Interviewer: The target is a type II toxin-antitoxin system HicA family toxin from Nitrososphaerota.

Target sequence: MGKIPRVSGNQLIKYLVNKKGFQVSHRKGSHVSLQHDTKHTFTSIPSKNDDLGTGLMLQILDDCGITREEFISDYQSGLLK

Starting minibinder: QIRRRGNEYSLSARFPDGSSVLIRGERLESGELRFYGEWRPASDSDEPSDEEIVRTARRAFRRIRRAILAA

Folding the sequences together gives this model.
């Protein structure tokens, strides 16, 4: 099975902000909005501590321009704590 | 649906519960693109699913970006 590790929305937000140059544009209610000025991209991520569904997580990563390989490598290196 | 005011484009995508995603984008004088996005919960608690919010935000953002780049 092609295994992709799962993380929570809050872990993914932290990773994108701290490691991938995203900035919080808005934080209200159930989602945090993130943007990246030089990649010219935007995403909305559920702000919760339960693991994201795999399909949702992969969709967010794709929207952020992060490949599965990059994400797995970063996860194995301890960047999603 | 997309609103344009000079160099600024905006789109509000509404859900049946009254919640929405707002995306704004503009082309700066430098040529650089700048975006702002906002999730607006409704007053009641019957929100769309996380998947629906993310998908809708993705579509809205792509429409705004496409409109700016086509101008």
């Amino acid at each position: 099975m092609g295994k992709i590790p799962r993380v929570s929305g809050n872990q993914l937000i932290k990773y994108l902000v701290n490691k991938k140059g995203f900035q919080v544009s808005h934080r209200k209610g159930s989602h945090v909005s993130l943007q990246h000025d030089t990649k010219h991209t935007f995403t909305s991520i559920p702000s919760k501590n339960d693991d994201l569904g795999t399909g949702l997580m992969l969709q967010i990563l794709d929207d952020c321009g992060i490949t599965r390989e990059e994400f797995i490598s970063d996860y194995q290196s301890g960047l999603l704590k | 649906q997309i609103r344009r005011r000079g160099n600024e484009y905006s789109l509000s995508a509404r859900f049946p519960d009254g919640s929405s995603v707002l995306i704004r984008g503009e082309r700066l004088e430098s040529g650089e693109l700048r975006f702002y996005g906002e999730w607006r919960p409704a007053s009641d608690s019957d929100e769309p699913s996380d998947e629906e919010i993310v998908r809708t935000a993705r579509r809205a953002f792509r429409r705004i970006r496409r409109a700016i780049l086509a101008a």

All structures and outcomes here are computed predictions, untested by experiment.

The first round changes the binder's I to Q at position 23, E to R at position 32 and E to L at position 51. What happens?

Designer: The variant ranks far worse, so the starting sequence remains the working design. Originally, strand residue I23 rests against the target's F42, E32 on the next strand grazes the target's H40, and helix residue E51 lies against the target's L56. Afterward, the binder has no reliable placement, and no single swap can be blamed.

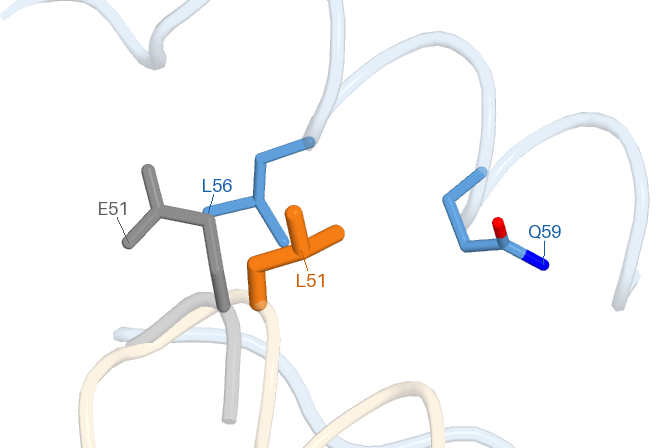
E to L at position 51, with the old side chain gray, the new one orange and target residues L56 and Q59 blue. Throughout, dashed lines are the polar contacts of just the one model drawn; the text goes by what most predictions agree on, which may be fewer bonds.

Interviewer: What about L to K at position 33, E to N at position 38 and A to G at position 57?

Designer: These are predicted to diminish binding sharply and are dropped. L33 had a backbone hydrogen bond and packing with the target's H40, E38 leaned on its H26, and A57 brushed its F42 and S44. No convincing complex remains. Adding charge at a packed position or flexible glycine in a helix could each contribute.

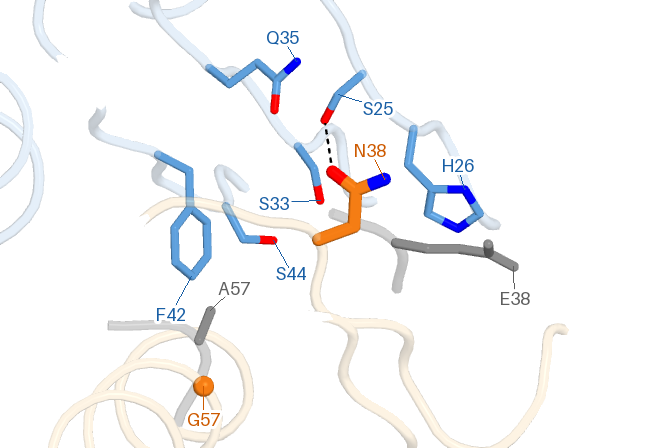
E to N at position 38 and A to G at position 57, with target residues including H26, F42 and S44.

Interviewer: And I to Q at position 23 with A to T at position 57?

Designer: That pair ranks better and enters the working design. Q23 keeps the contact with the target's F42, while T57 sits against its F42 and S44, which alanine scarcely reached. The binder's R62 also gains a salt bridge to the target's D63. Threonine's extra bulk may fill a gap, though neither swap is tried alone.

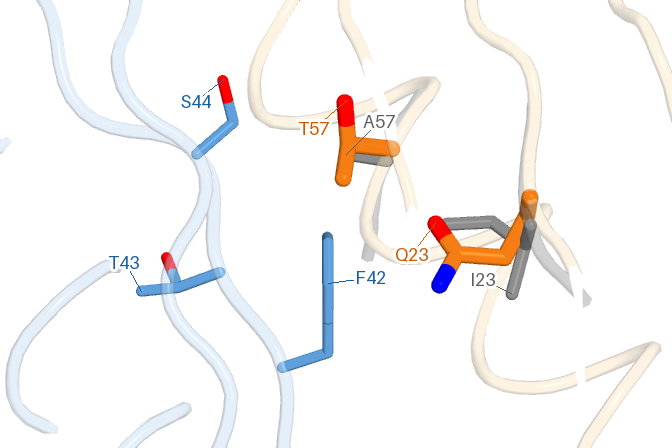
A to T at position 57 and I to Q at position 23, with target F42, T43 and S44.

Interviewer: Next come Y to R at position 36, I to L at position 53 and F to Y at position 61.

Designer: They come out far behind in the prediction and are discarded. Strand residue Y36 lightly touched the target's S25, Q35 and F42. In the helix, I53 met the target's H31, and F61 nestled against its H40, T41 and F42. The variant cannot be placed with confidence, so the cause stays unclear.

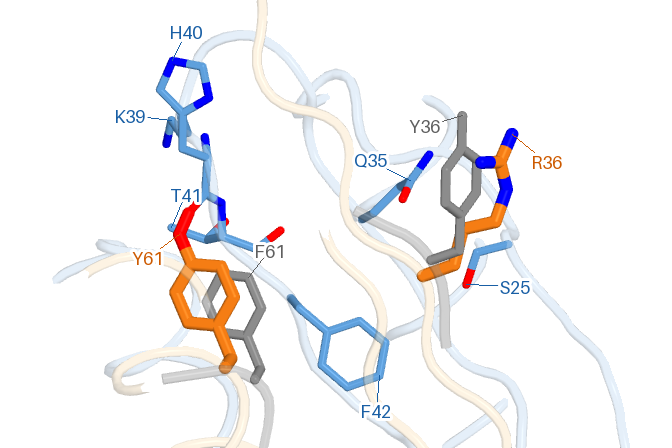
F to Y at position 61 and Y to R at position 36, with target residues including S25, Q35, H40 and F42.

Interviewer: How does G to M at position 37 fare?

Designer: On this design it is expected to reduce affinity greatly, so glycine stays. This strand position's backbone hydrogen bond moves from the target's S25 to H26, and methionine reaches the target's F42. Other backbone bonds form, but the binder's F35, E38 and W39 lose their packing against the target's H40, H26 and H31, respectively. Its E32 also approaches the target's similarly charged D37. Making room for methionine seems to displace the strand.

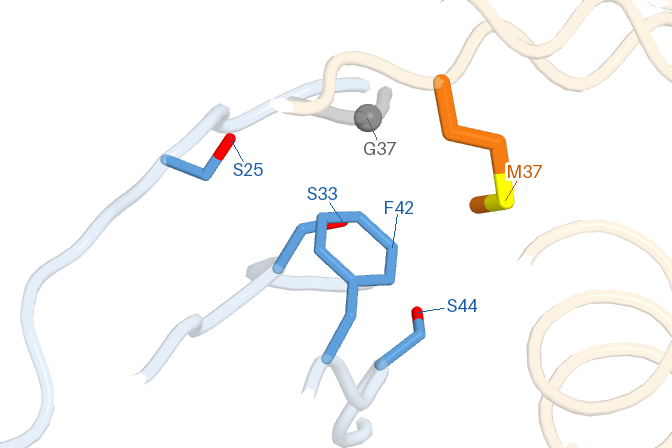
G to M at position 37, with target S25, S33, F42 and S44.

Interviewer: What of Y to W at position 36, E to L at position 51 and V to A at position 54?

Designer: Together they are predicted to boost binding, and all are kept. The larger ring of W36 lies against the target's S25 and H26. L51 retains contact with the target's L56, a natural partner for a nonpolar side chain, while A54 trades that contact for a backbone hydrogen bond to the target's Q59.

The strand pairing changes too. The backbones of L33 and F35 gain bonds to the target's Q35 and S25, respectively, and G37 releases S25. F35 leaves the target's H40, D50 loses its hydrogen bond to the target's H31, and E32 nears the target's D37. Credit belongs to the set.

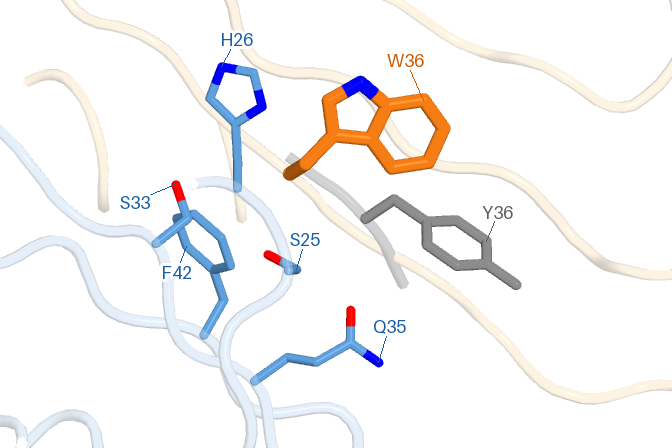
Y to W at position 36, with target residues including S25 and H26.

Interviewer: Then L to S at position 51?

Designer: It ranks much worse, and leucine is retained. L51 rested on the target's L56, whereas the serine variant has no dependable bound arrangement. A small polar side chain probably covers that hydrophobic spot poorly.

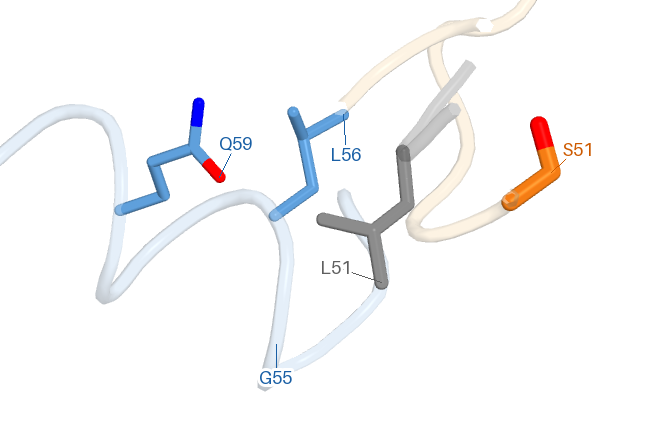
L to S at position 51, overlaid on the earlier pose, with target G55, L56 and Q59.

Interviewer: What does F to I at position 35 do?

Designer: It is expected to reduce affinity severely and is set aside. F35 made backbone hydrogen bonds to the target's S25 and Q35 and pressed against its F42. With isoleucine, no credible docking emerges. Both are hydrophobic, so the flat ring's shape or reach may be what matters.

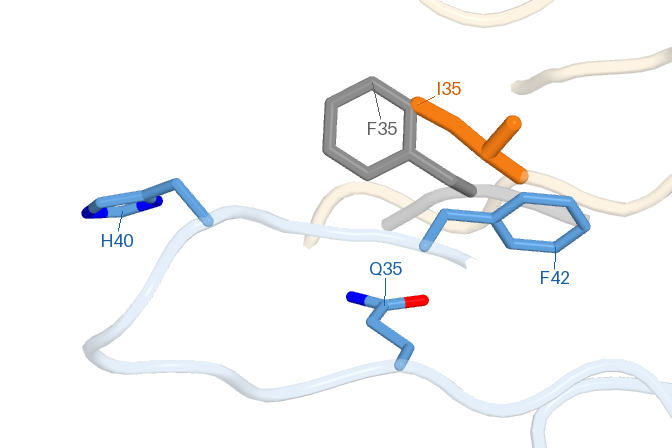
F to I at position 35, with target Q35, H40 and F42.

Interviewer: And G to M at position 37, on the current working design?

Designer: This time it comes out ahead in the prediction and is adopted. G37 now has a backbone hydrogen bond to the target's S33. Methionine preserves it and adds packing against the target's H31, F42 and S44. The binder's R34 gains contact with the target's S25, although D50 and T57 lose packing with the target's P46 and F42, respectively. The swaps at positions 36, 51 and 54 plausibly left the strand where a long, flexible side chain fits.

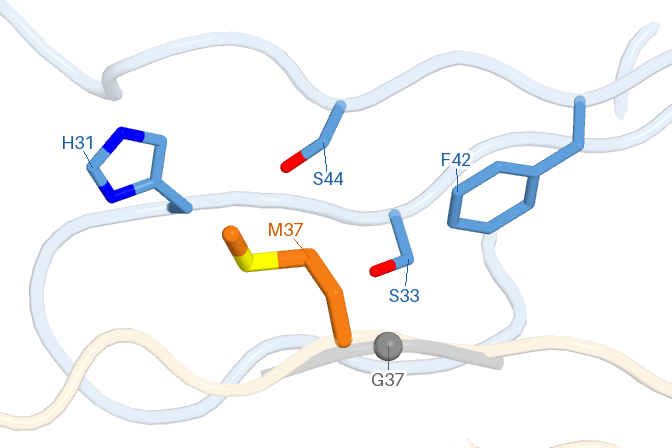
G to M at position 37, with target H31, S33, F42 and S44.

Interviewer: How about R to I at position 55 with R to A at position 58?

Designer: The pair is predicted to diminish binding heavily, so both arginines stay. R55 only skimmed the target's Q59, but R58 lay against Q59, hydrogen bonded to its backbone and formed salt bridges with the target's D62 and D63. The variant has no trustworthy placement. Losing the helix's positive charge beside that acidic patch is a likely cause, though it isn't isolated.

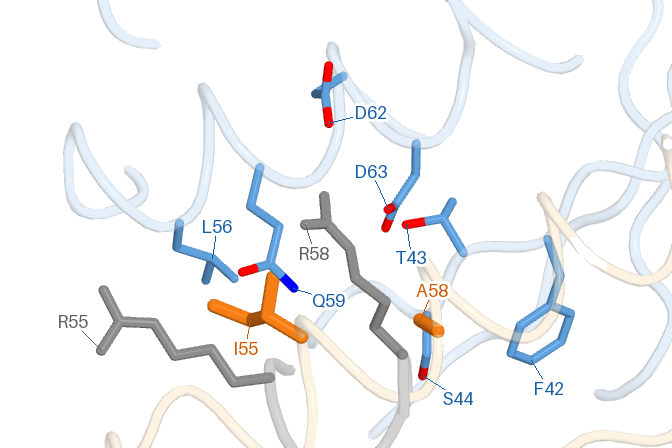
R to A at position 58 and R to I at position 55, overlaid on the earlier pose, with target residues including Q59, D62 and D63.

Interviewer: What comes of R to V at position 24?

Designer: It ranks better and joins the working design. Neither residue touches the target consistently, though the binder's E38 regains packing with the target's H26. Valine favors strands and might steady the sheet, but the contacts offer no direct explanation.

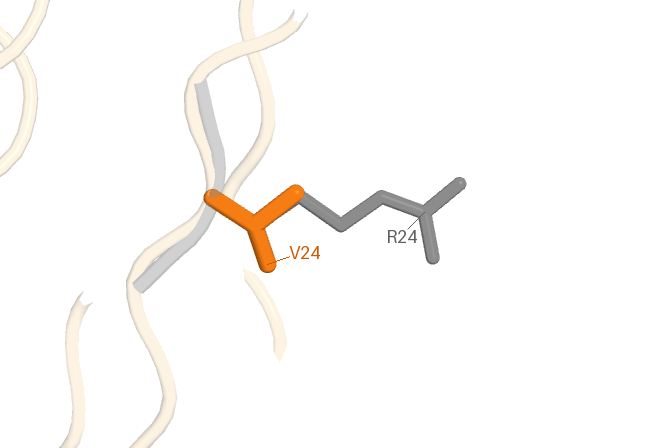
R to V at position 24, with no target residue close enough to draw.

Interviewer: And I to V at position 53?

Designer: The ranking hardly moves, so isoleucine stays. Either side chain only grazes the target's H31, which may be why shortening it matters little.

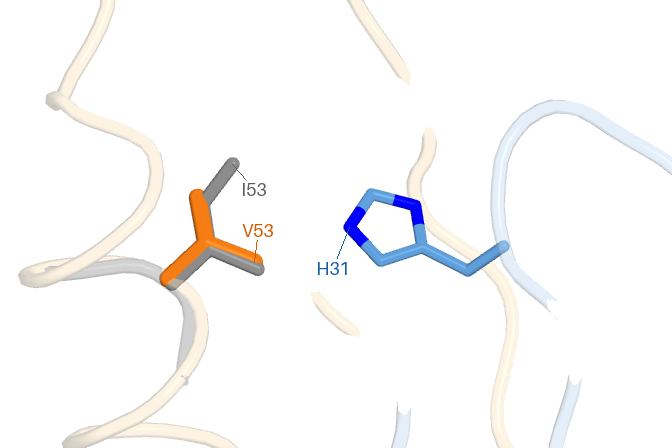
I to V at position 53, with target H31.

Interviewer: The next round has R to L at position 65.

Designer: It comes out about level in the prediction and isn't kept. Arginine's hydrogen bond to the backbone of the target's H40 gives way to leucine packing against that residue, perhaps an even trade.

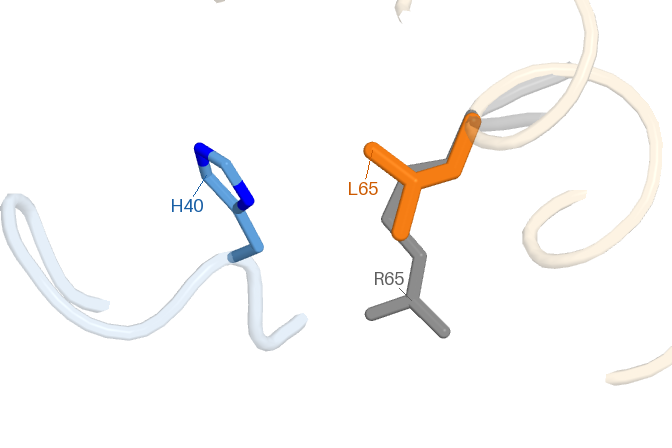
R to L at position 65, with target H40.

Interviewer: What about E to A at position 52?

Designer: Expected affinity is essentially unchanged, and glutamate remains. That fits a helix position where neither residue has lasting contact with the target.

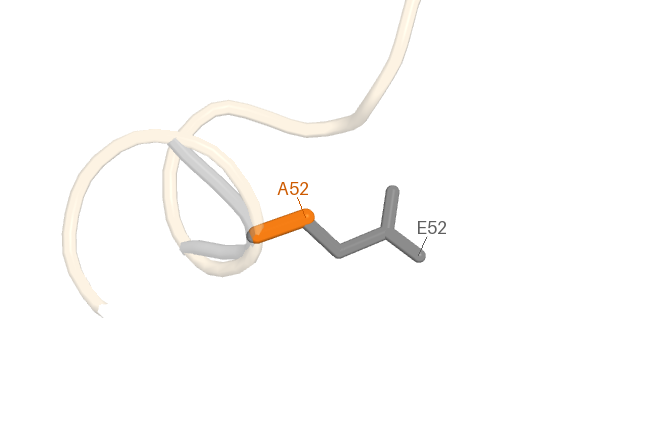
E to A at position 52, with no target residue near enough to show.

Interviewer: How does F to H at position 61 turn out?

Designer: It ranks about the same, leaving phenylalanine in place. Histidine keeps the packing with the target's F42 but not T41, and the binder's R65 loses its bond to the target's H40 backbone. A smaller, more polar ring appears to suffice.

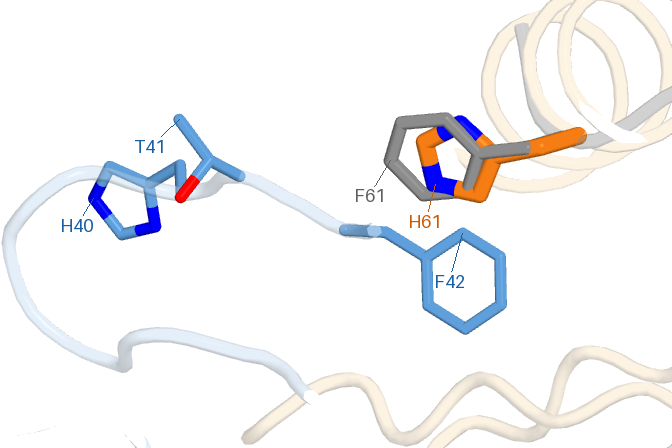
F to H at position 61, with target H40, T41 and F42.

Interviewer: And D to L at position 50?

Designer: Predicted binding holds roughly steady, so aspartate stays. Its salt bridge with the target's K48 is replaced by leucine contacts with the target's P46 and L56. The binder's L51 settles against the target's Q59, while R65 loses its bond to the target's H40. The added packing may offset the polar losses.

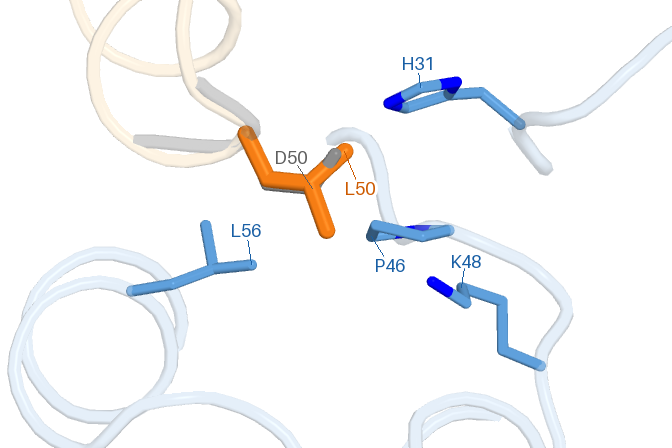
D to L at position 50, with target H31, P46, K48 and L56.

Interviewer: What happens with Q to R at position 23, R to K at position 34 and L to F at position 51?

Designer: The combination falls far behind in the prediction and is dropped. Q23 lay against the target's F42 and R34 against its S25, while L51 by now only brushed its G55, L56 and Q59. Added charge or bulk could interfere, but without a reliable complex the contacts cannot say.

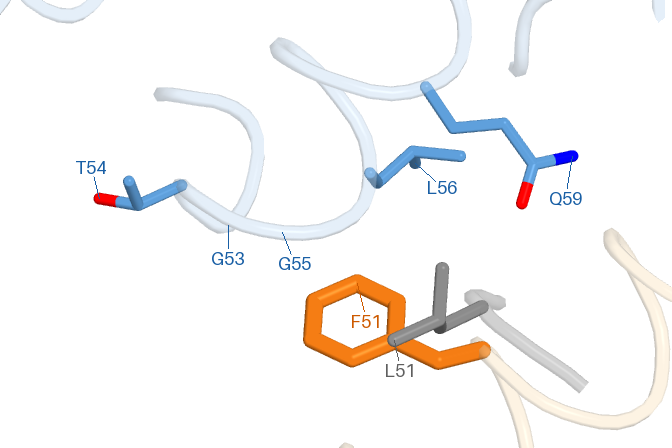
L to F at position 51, overlaid on the earlier pose, with target residues including G55, L56 and Q59.

Interviewer: And R to T at position 14?

Designer: The two rank about equally, so the working design is unchanged. This strand position makes no consistent target contact with either side chain.

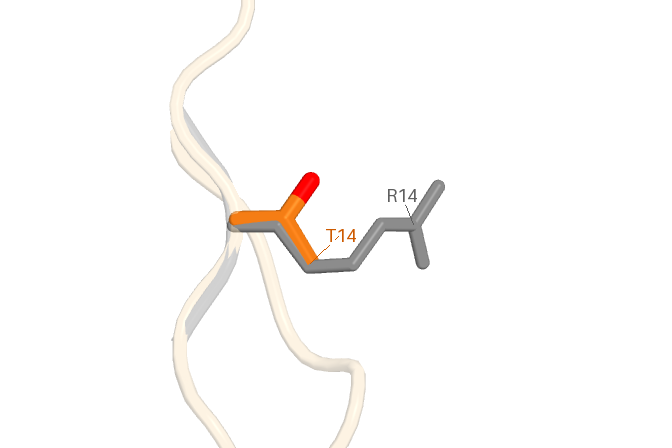
R to T at position 14, with no target residue within drawing range.

Interviewer: Which design is best overall?

Designer: The one carrying Q23, V24, W36, M37, L51, A54 and T57, which ranks far better than the start and has a confidently predicted interface.

Its sequence: QIRRRGNEYSLSARFPDGSSVLQVGERLESGELRFWMEWRPASDSDEPSDLEIARTTRRAFRRIRRAILAA

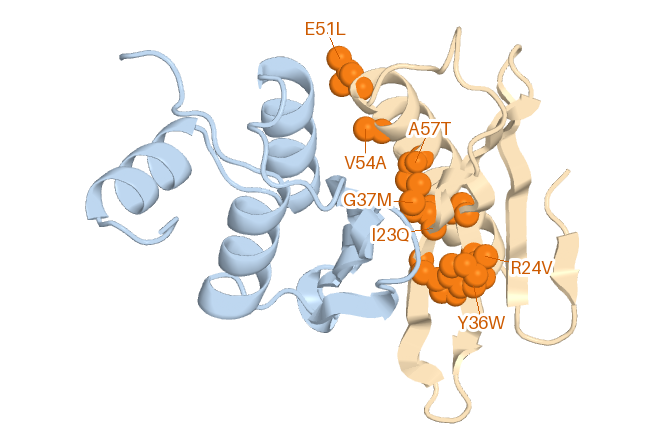
The whole final complex, with the target pale blue, the binder pale orange and side chains that differ from the start as orange spheres.

Interviewer: What does this target want from a binder?

Designer: The predictions favor a strand whose backbone at positions 33, 35 and 37 pairs with the target's S25, S33 and Q35. Aromatic side chains at 35, 36 and 39 cover the target's F42, H26 and H31, respectively. Methionine at 37 adds packing, but is favored only after the swaps at 36, 51 and 54.

Along the helix, they favor leucine at 51 near the target's L56, arginine at 58 facing its D62 and D63, and phenylalanine or histidine at 61 against its F42. Positions 50 and 65 accept either their charged residue or leucine.

They disfavor isoleucine at 35 and serine at 51, each on its own, and removing the arginines at 55 and 58 together. Other combinations need cautious reading, since Q23 and L51 both appear in a poorly ranked variant and in the best one.